# A minibinder for an acyl carrier protein

The target is an acyl carrier protein from Streptosporangiales, or possibly one domain of it.

Target sequence: MSGPVDVERVVHQIICDILGQTPDELGTEQPLAAHGWDSLASLEGLAVLESELGVALDLRAFHAAHTVRQMADLVAGELTLKANTR

Starting binder: PSKEEEKKIFEEKLSIVFEFQYEEVIAEFNEDNGEYEEDFFIDEEVLEEFEEEAEEVLEEWVENNEDLVSFAKKARGILKRFRAKLEKLIAKKQ

A model of the two together, with the target as the first chain:
């Protein structure tokens, strides 16, 4: 099982759901701001990701991410830290 | 964490989102008007109104034992109202 690929797919779908778009409409390297992503979306996205994946995310860092791939990198990093802590 | 610690964490998240809303409104203003941004100041009265409404929502959230996802959805309405107030204040300062 490829962990990084699975994390990106999960994050991609959640972000698309928040934007009301399909994965075909939003590429993982496309700027989220061009698709209407704002700070309200970041608050909701952070909440859903923390709930679904059991991670703690920093809101400032999460909102600073420009793309789904960058958000997925943050999530993957937190999942790695979570696994190593326990 | 205790309910009081969770409330403080959510209060901090809401404050951070308000800060981002302020930055977004200024960026949109500069983009629409084609002007260089100088130091814009948000009226302290608007900040105080936001803090008062946010506290009411946080109190309700704690009383109802809501999770962060539910809170984020309820906060959307308050944050949209404050964004509209910010837009009017920035336009008025022109």
């Amino acid at each position: 099982m490829s962990g990084p690929v699975d994390v990106e797919r999960v994050v991609h779908q959640i972000i698309c759901d928040i934007l009301g778009q399909t994965p075909d409409e939003l590429g993982t390297e496309q700027p989220l701001a061009a698709h209407g992503w704002d700070s309200l979306a970041s608050l909701e996205g952070l909440a859903v990701l923390e709930s679904e994946l059991g991670v703690a995310l920093d809101l400032r860092a999460f909102h600073a991410a420009h793309t789904v791939r960058q958000m997925a990198d943050l999530v993957a990093g937190e999942l790695t830290l979570k696994a190593n802590t326990r | 964490p205790s309910k009081e610690e969770e409330k403080k964490i959510f209060e901090e998240k809401l404050s951070i989102v308000f800060e981002f809303q302020y930055e977004e409104v200024i960026a949109e203003f500069n983009e629409d008007n084609g002007e260089y941004e100088e130091d814009f100041f948000i009226d302290e009265e608007v900040l105080e109104e936001f803090e008062e409404e946010a506290e009411e929502v946080l109190e309700e959230w704690v009383e109802n034992n809501e999770d962060l996802v539910s809170f984020a959805k309820k906060a959307r309405g308050i944050l949209k109202r404050f964004r509209a107030k910010l837009e009017k204040l920035i336009a008025k300062k022109q």

The target's site is mostly helical. It combines hydrophobic L40, L43, L46, A47, V48 and L59 with polar S39 and H63, acidic D38, E44 and E50, and basic R60. The 94-residue binder meets it with helices 1 and 3.

All structures and binding effects here come from computation, not experiment. Each trial mutates the incumbent, the best binder so far, and is compared with it.

## Around target S39 and L40

Problem 1. What does E24->H do in helix 1?

Solution. It is predicted to weaken binding. Binder E24 hydrogen-bonds to target S39, including its backbone, while histidine makes no lasting contact. Those bonds apparently outweigh the repulsion between E24 and target D38.

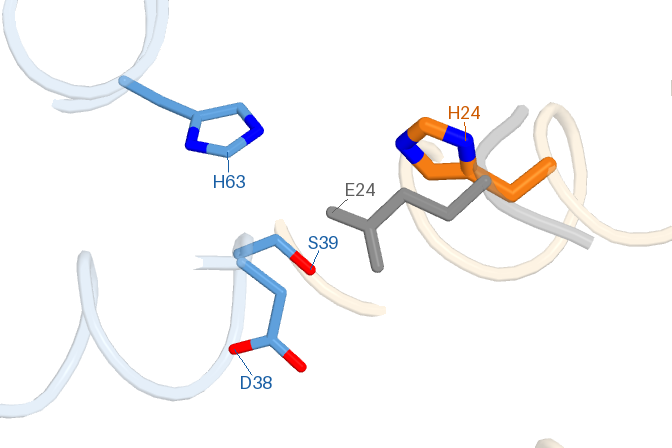
E24->H near target D38, S39 and H63, with the old side chain gray, the new one orange and target residues blue. Only one of the repeated predictions is pictured each time, with dashes for its possible hydrogen bonds; some don't hold up in repeat predictions, and the text doesn't count them.

Problem 2. How does V17->Q/R76->Y, spanning helices 1 and 3, fare?

Solution. The pair is a predicted loss. Binder Q17 keeps valine's packing on target S39 and L43, adding L59 and a hydrogen bond to the S39 backbone. Tyrosine, like arginine, rests on target L40. These contacts do not explain the loss.

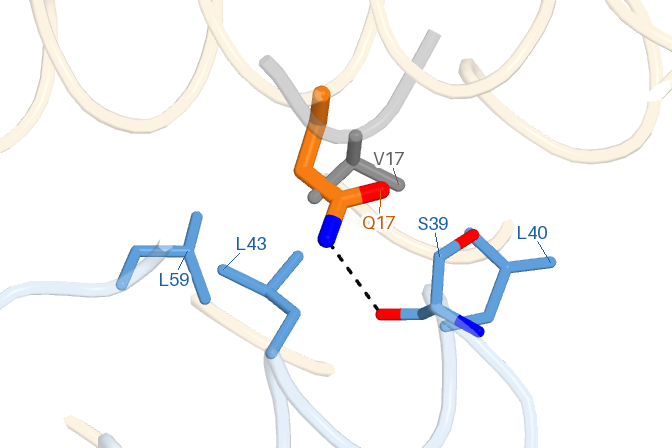
V17->Q with target S39, L40, L43 and L59.

Problem 3. What follows from F20->S in helix 1?

Solution. It is predicted to weaken binding sharply. The phenylalanine lies against target S39, R60 and H63, and the variant has no reliable placement. Serine is probably too small to cover that surface.

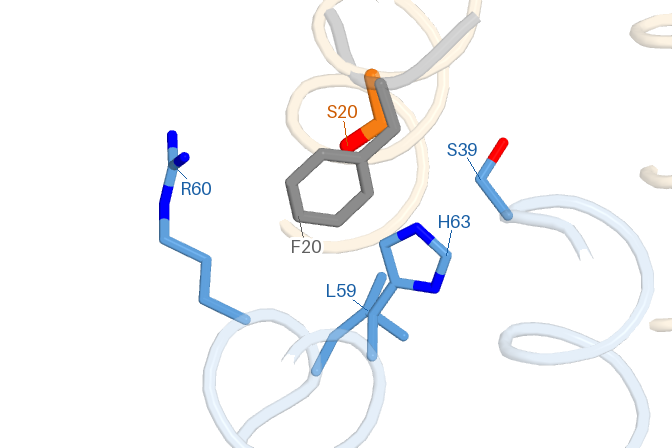
F20->S with target S39, L59, R60 and H63.

Problem 4. What about F20->N/V69->R?

Solution. This is computed to be unfavorable. The binder gives up its ring at 20 and the helix 3 valine that touches target A47 and V48. Polar replacements may suit neither spot, but the arrangement is too uncertain to tell.

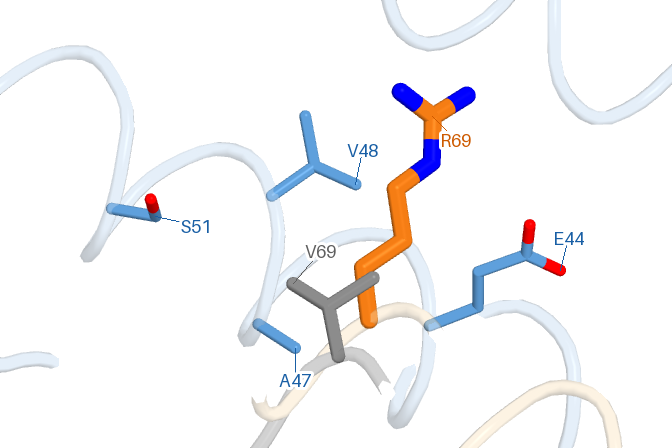
V69->R with target E44, A47, V48 and S51.

Problem 5. How does E19->N/R76->P compare?

Solution. Binding is predicted to weaken. Neutral asparagine loses binder E19's salt bridge to target R60, and proline only grazes target L40. A new salt bridge from binder K13 to target E50 evidently does not compensate.

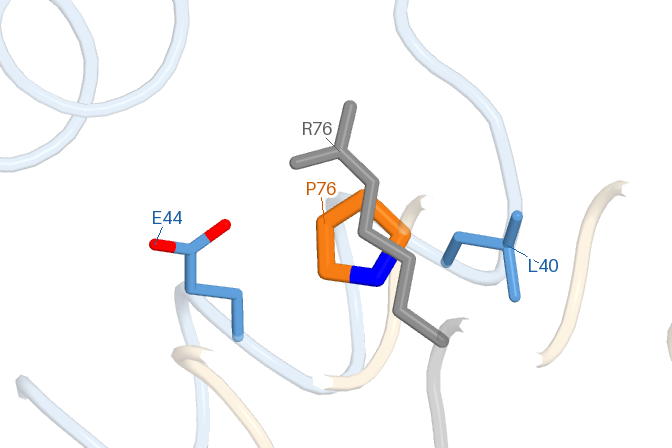
R76->P with target L40 and E44.

Problem 6. What is the effect of F20->L/E24->F?

Solution. The result is a predicted loss, with no dependable pose. Leucine lacks the flat ring that meets target R60 and H63, and phenylalanine cannot reproduce the hydrogen bonds to target S39. Either could be responsible.

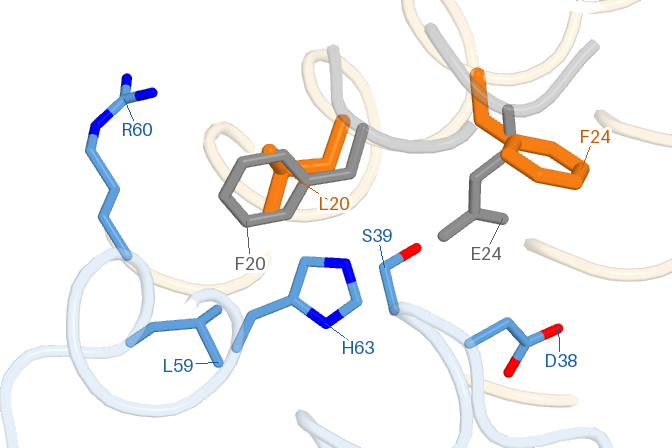
F20->L/E24->F with target D38, S39, L59, R60 and H63.

Problem 7. Where does E24->I/L68->R lead?

Solution. It brings a large predicted loss, and the binder's position becomes uncertain. Isoleucine cannot hydrogen-bond to target S39 through its side chain, while arginine puts a charge where helix 3 leans on target A47. Both may contribute.

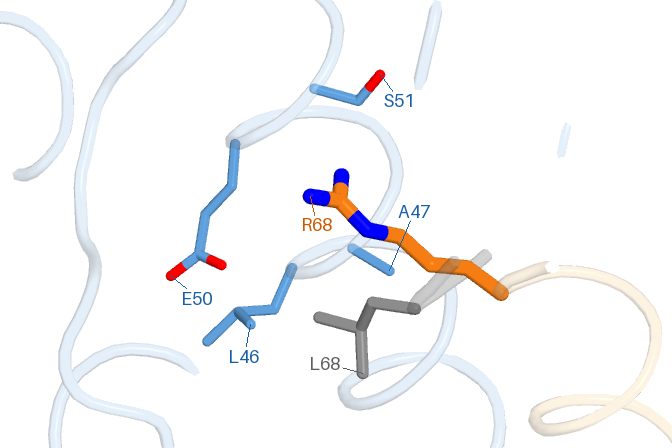
L68->R, with the variant overlaid on the earlier design's pose, near target L46, A47, E50 and S51.

## Helix 1 from target D38 to E50

Problem 8. What does Q21->R/E24->D do?

Solution. The pair is computed to be strongly unfavorable and yields no trustworthy pose. Both original residues hydrogen-bond to target S39. Arginine may be too long for that role, and aspartate too short.

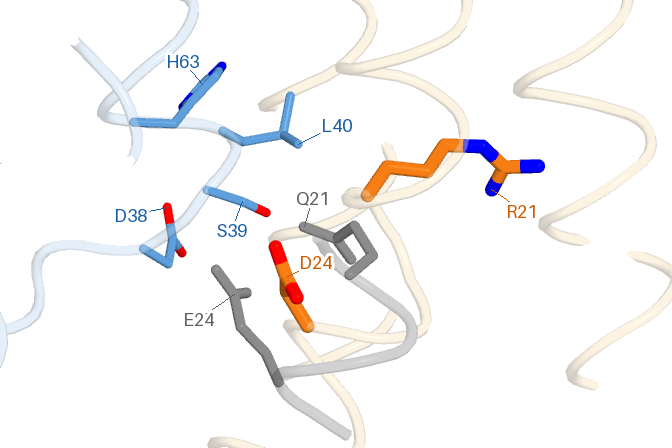
Q21->R/E24->D with target D38, S39, L40 and H63.

Problem 9. How does V17->D/L68->M fare?

Solution. It is predicted to be very harmful, leaving the docking unresolved. Methionine keeps a hydrophobic group for target A47, but aspartate brings charge where valine packs on target S39 and L43. Burying that charge is a plausible cause, though untested alone.

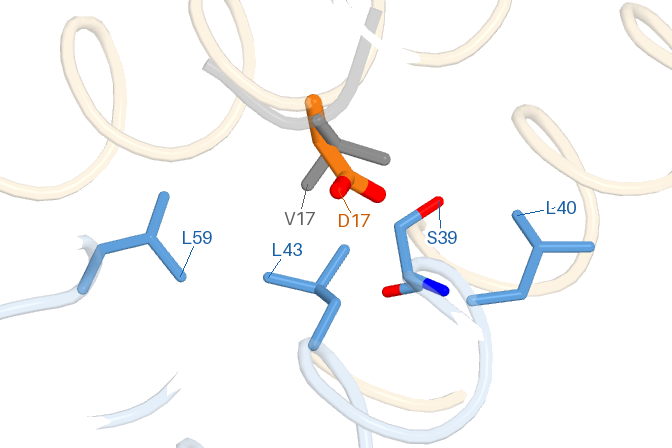
V17->D with target S39, L40, L43 and L59.

Problem 10. What happens with F20->K?

Solution. A large loss is predicted, again without a settled pose. Lysine removes the ring and brings positive charge toward target R60. Together with the serine result, this suggests that the position needs broad, uncharged packing.

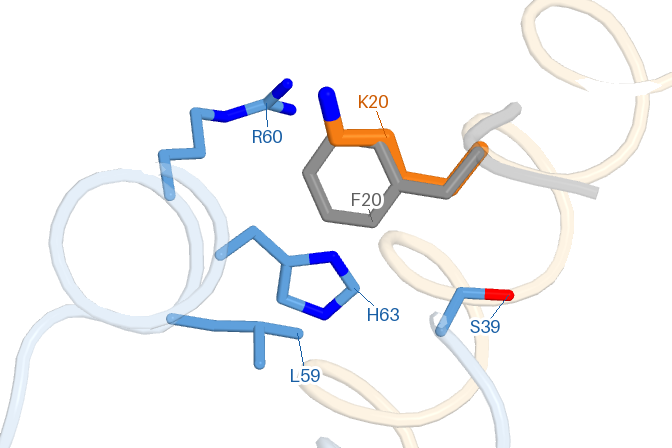
F20->K with target S39, L59, R60 and H63.

Problem 11. And E19->A/E24->D?

Solution. Predicted binding weakens greatly, and no clear placement emerges. Alanine cannot form the salt bridge to target R60. Aspartate keeps the charge near target D38 but may fall short of S39. Their effects cannot be separated.

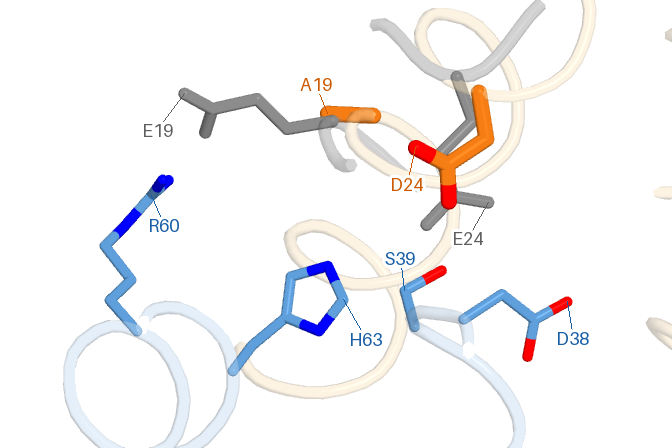
E19->A/E24->D with target D38, S39, R60 and H63.

Problem 12. What does K13->R do in helix 1?

Solution. It is predicted to strengthen binding and becomes the incumbent. Arginine gives up lysine's contact with target L43 but keeps L46 and L59, adding a salt bridge to E50 and a hydrogen bond to the L57 backbone. Its branched tip probably lets it serve both polar partners.

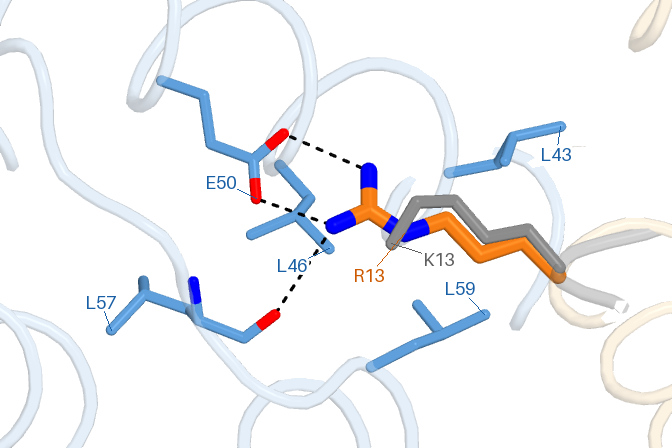
K13->R with target L43, L46, E50, L57 and L59.

## Target L40 and its neighbors

Problem 13. How does R76->P fare alone?

Solution. It is predicted to be harmful. In this incumbent, binder R76 packs on target L40 and A41 and forms a salt bridge with E44. Proline hardly reaches L40, and binder Q21 and K80 lose their contacts there too. Proline may also distort helix 3.

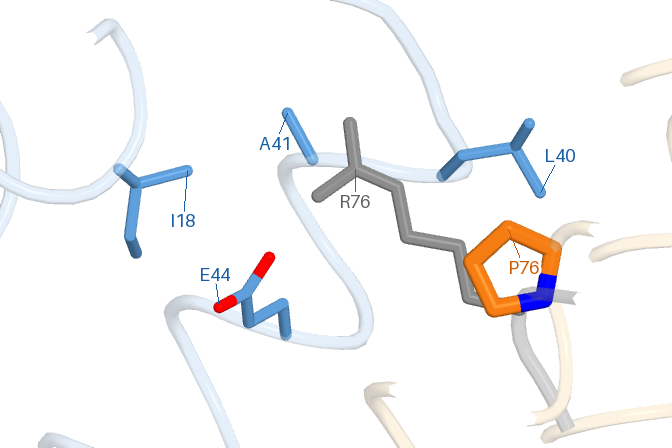
R76->P with target I18, L40, A41 and E44.

Problem 14. What comes of Q21->K?

Solution. The outcome is a predicted loss. Lysine keeps the packing that binder Q21 now makes on target L40 and adds a salt bridge to D38, but binder K80 leaves L40. An exposed salt bridge may be worth too little to offset that.

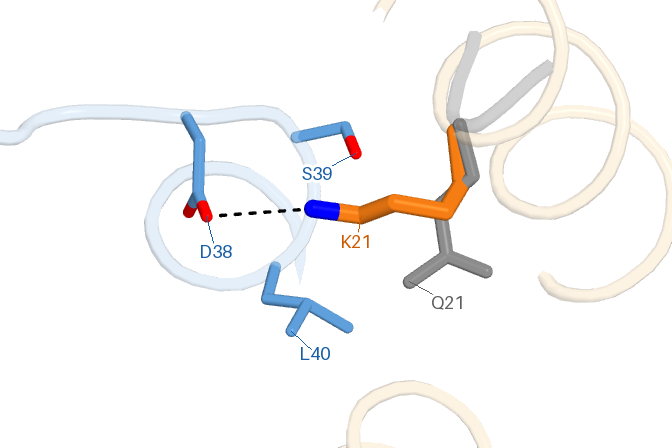
Q21->K with target D38, S39 and L40.

Problem 15. What is the effect of L79->Y in helix 3?

Solution. It is computed to be unfavorable. Tyrosine still touches target L40, and helix 1 gains packing on L40 and L43. However, binder E24 loses its hydrogen bonds to target S39, and binder K80 leaves L40. The larger ring may shift the binder.

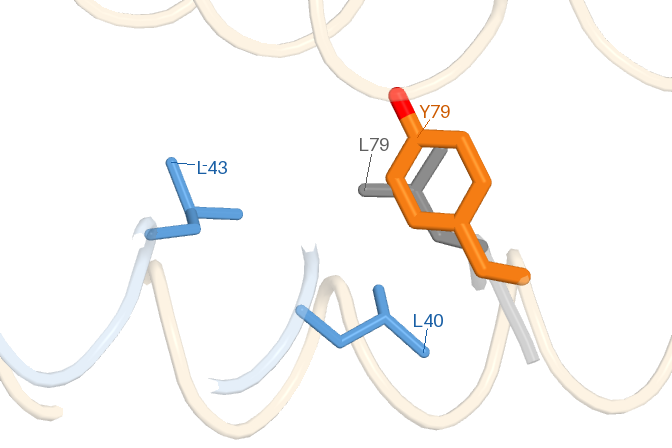
L79->Y with target L40 and L43.

Problem 16. How does V17->T compare?

Solution. It is a predicted gain and joins the incumbent. Threonine has nearly valine's shape and packs on the same target residues, S39 and L43. Its hydroxyl may suit this partly polar spot, but the contacts offer no clear explanation.

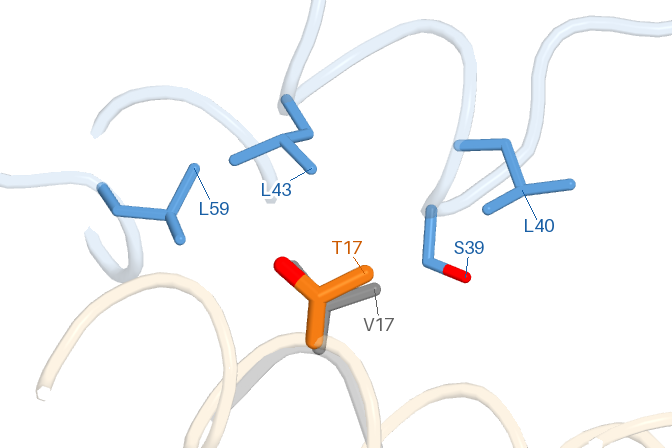
V17->T with target S39, L40, L43 and L59.

Problem 17. What does F10->W/R76->K do?

Solution. The pair is predicted to be helpful and is carried forward. Binder F10 has no steady contact, whereas tryptophan covers target L43, L46 and A47, and binder L14 now meets L43. Lysine preserves arginine's packing on target L40 and salt bridge to E44. The added hydrophobic coverage is a likely reason, but neither mutation is tested alone.

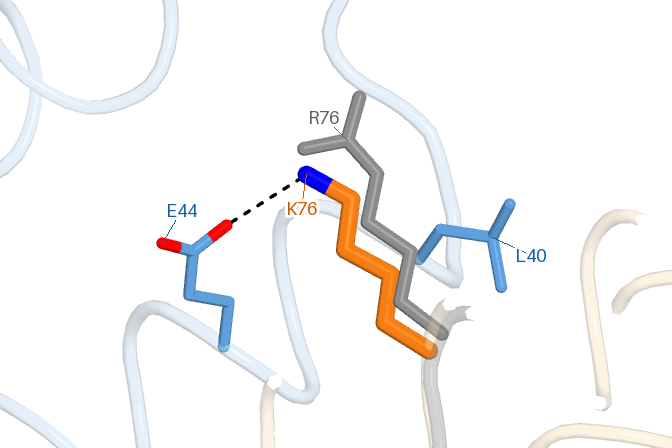
R76->K with target L40 and E44.

Problem 18. What about K73->R in helix 3?

Solution. It is predicted to be harmless but no real improvement, so the incumbent stays. Lysine only brushes target E44, while arginine packs against it and forms a salt bridge. That may add little because binder K76 already pairs with E44.

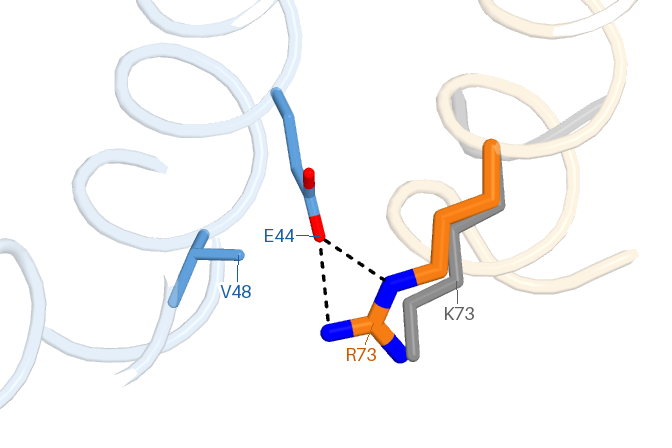
K73->R with target E44 and V48.

## The whole interface

The best design carries F10->W/K13->R/V17->T/R76->K. It has a confidently modelled interface and a large predicted gain over the start.

Final binder: PSKEEEKKIWEERLSITFEFQYEEVIAEFNEDNGEYEEDFFIDEEVLEEFEEEAEEVLEEWVENNEDLVSFAKKAKGILKRFRAKLEKLIAKKQ

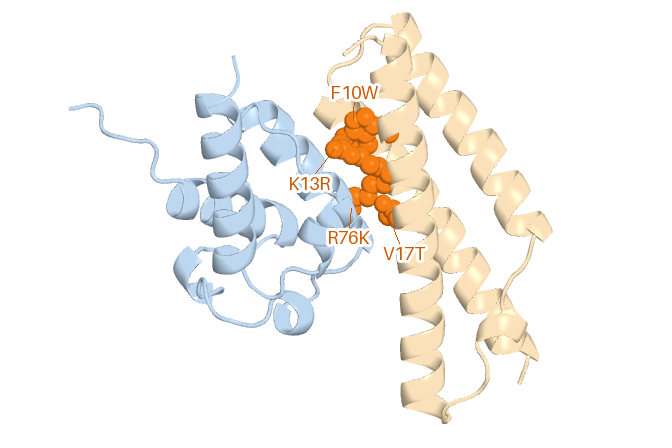
The final complex, with the target pale blue, the binder pale orange and side chains that differ from the start as orange spheres.

On helix 1, the predictions favor an aromatic ring at binder position 20 against target S39, R60 and H63, and a glutamate at 24 to hydrogen-bond with S39. They favor arginine at 13, reaching target E50 and the L57 backbone, and a compact, uncharged threonine at 17. Binder W10, L14 and I16 cover the target's leucines, and E19 pairs with target R60, though none of these is tested alone.

On helix 3, the favored design has a long, positive side chain at 76 that crosses target L40 to reach E44. Binder L79 and K80 join helix 1's Q21 around target L40, while binder L68 and V69 supply hydrophobic contact with target A47 and V48.

The predictions argue against small or charged residues at binder position 20, replacing E24, lysine at 21, proline at 76 and tyrosine at 79. An extra salt bridge alone does not ensure a predicted gain, especially when existing contacts are lost.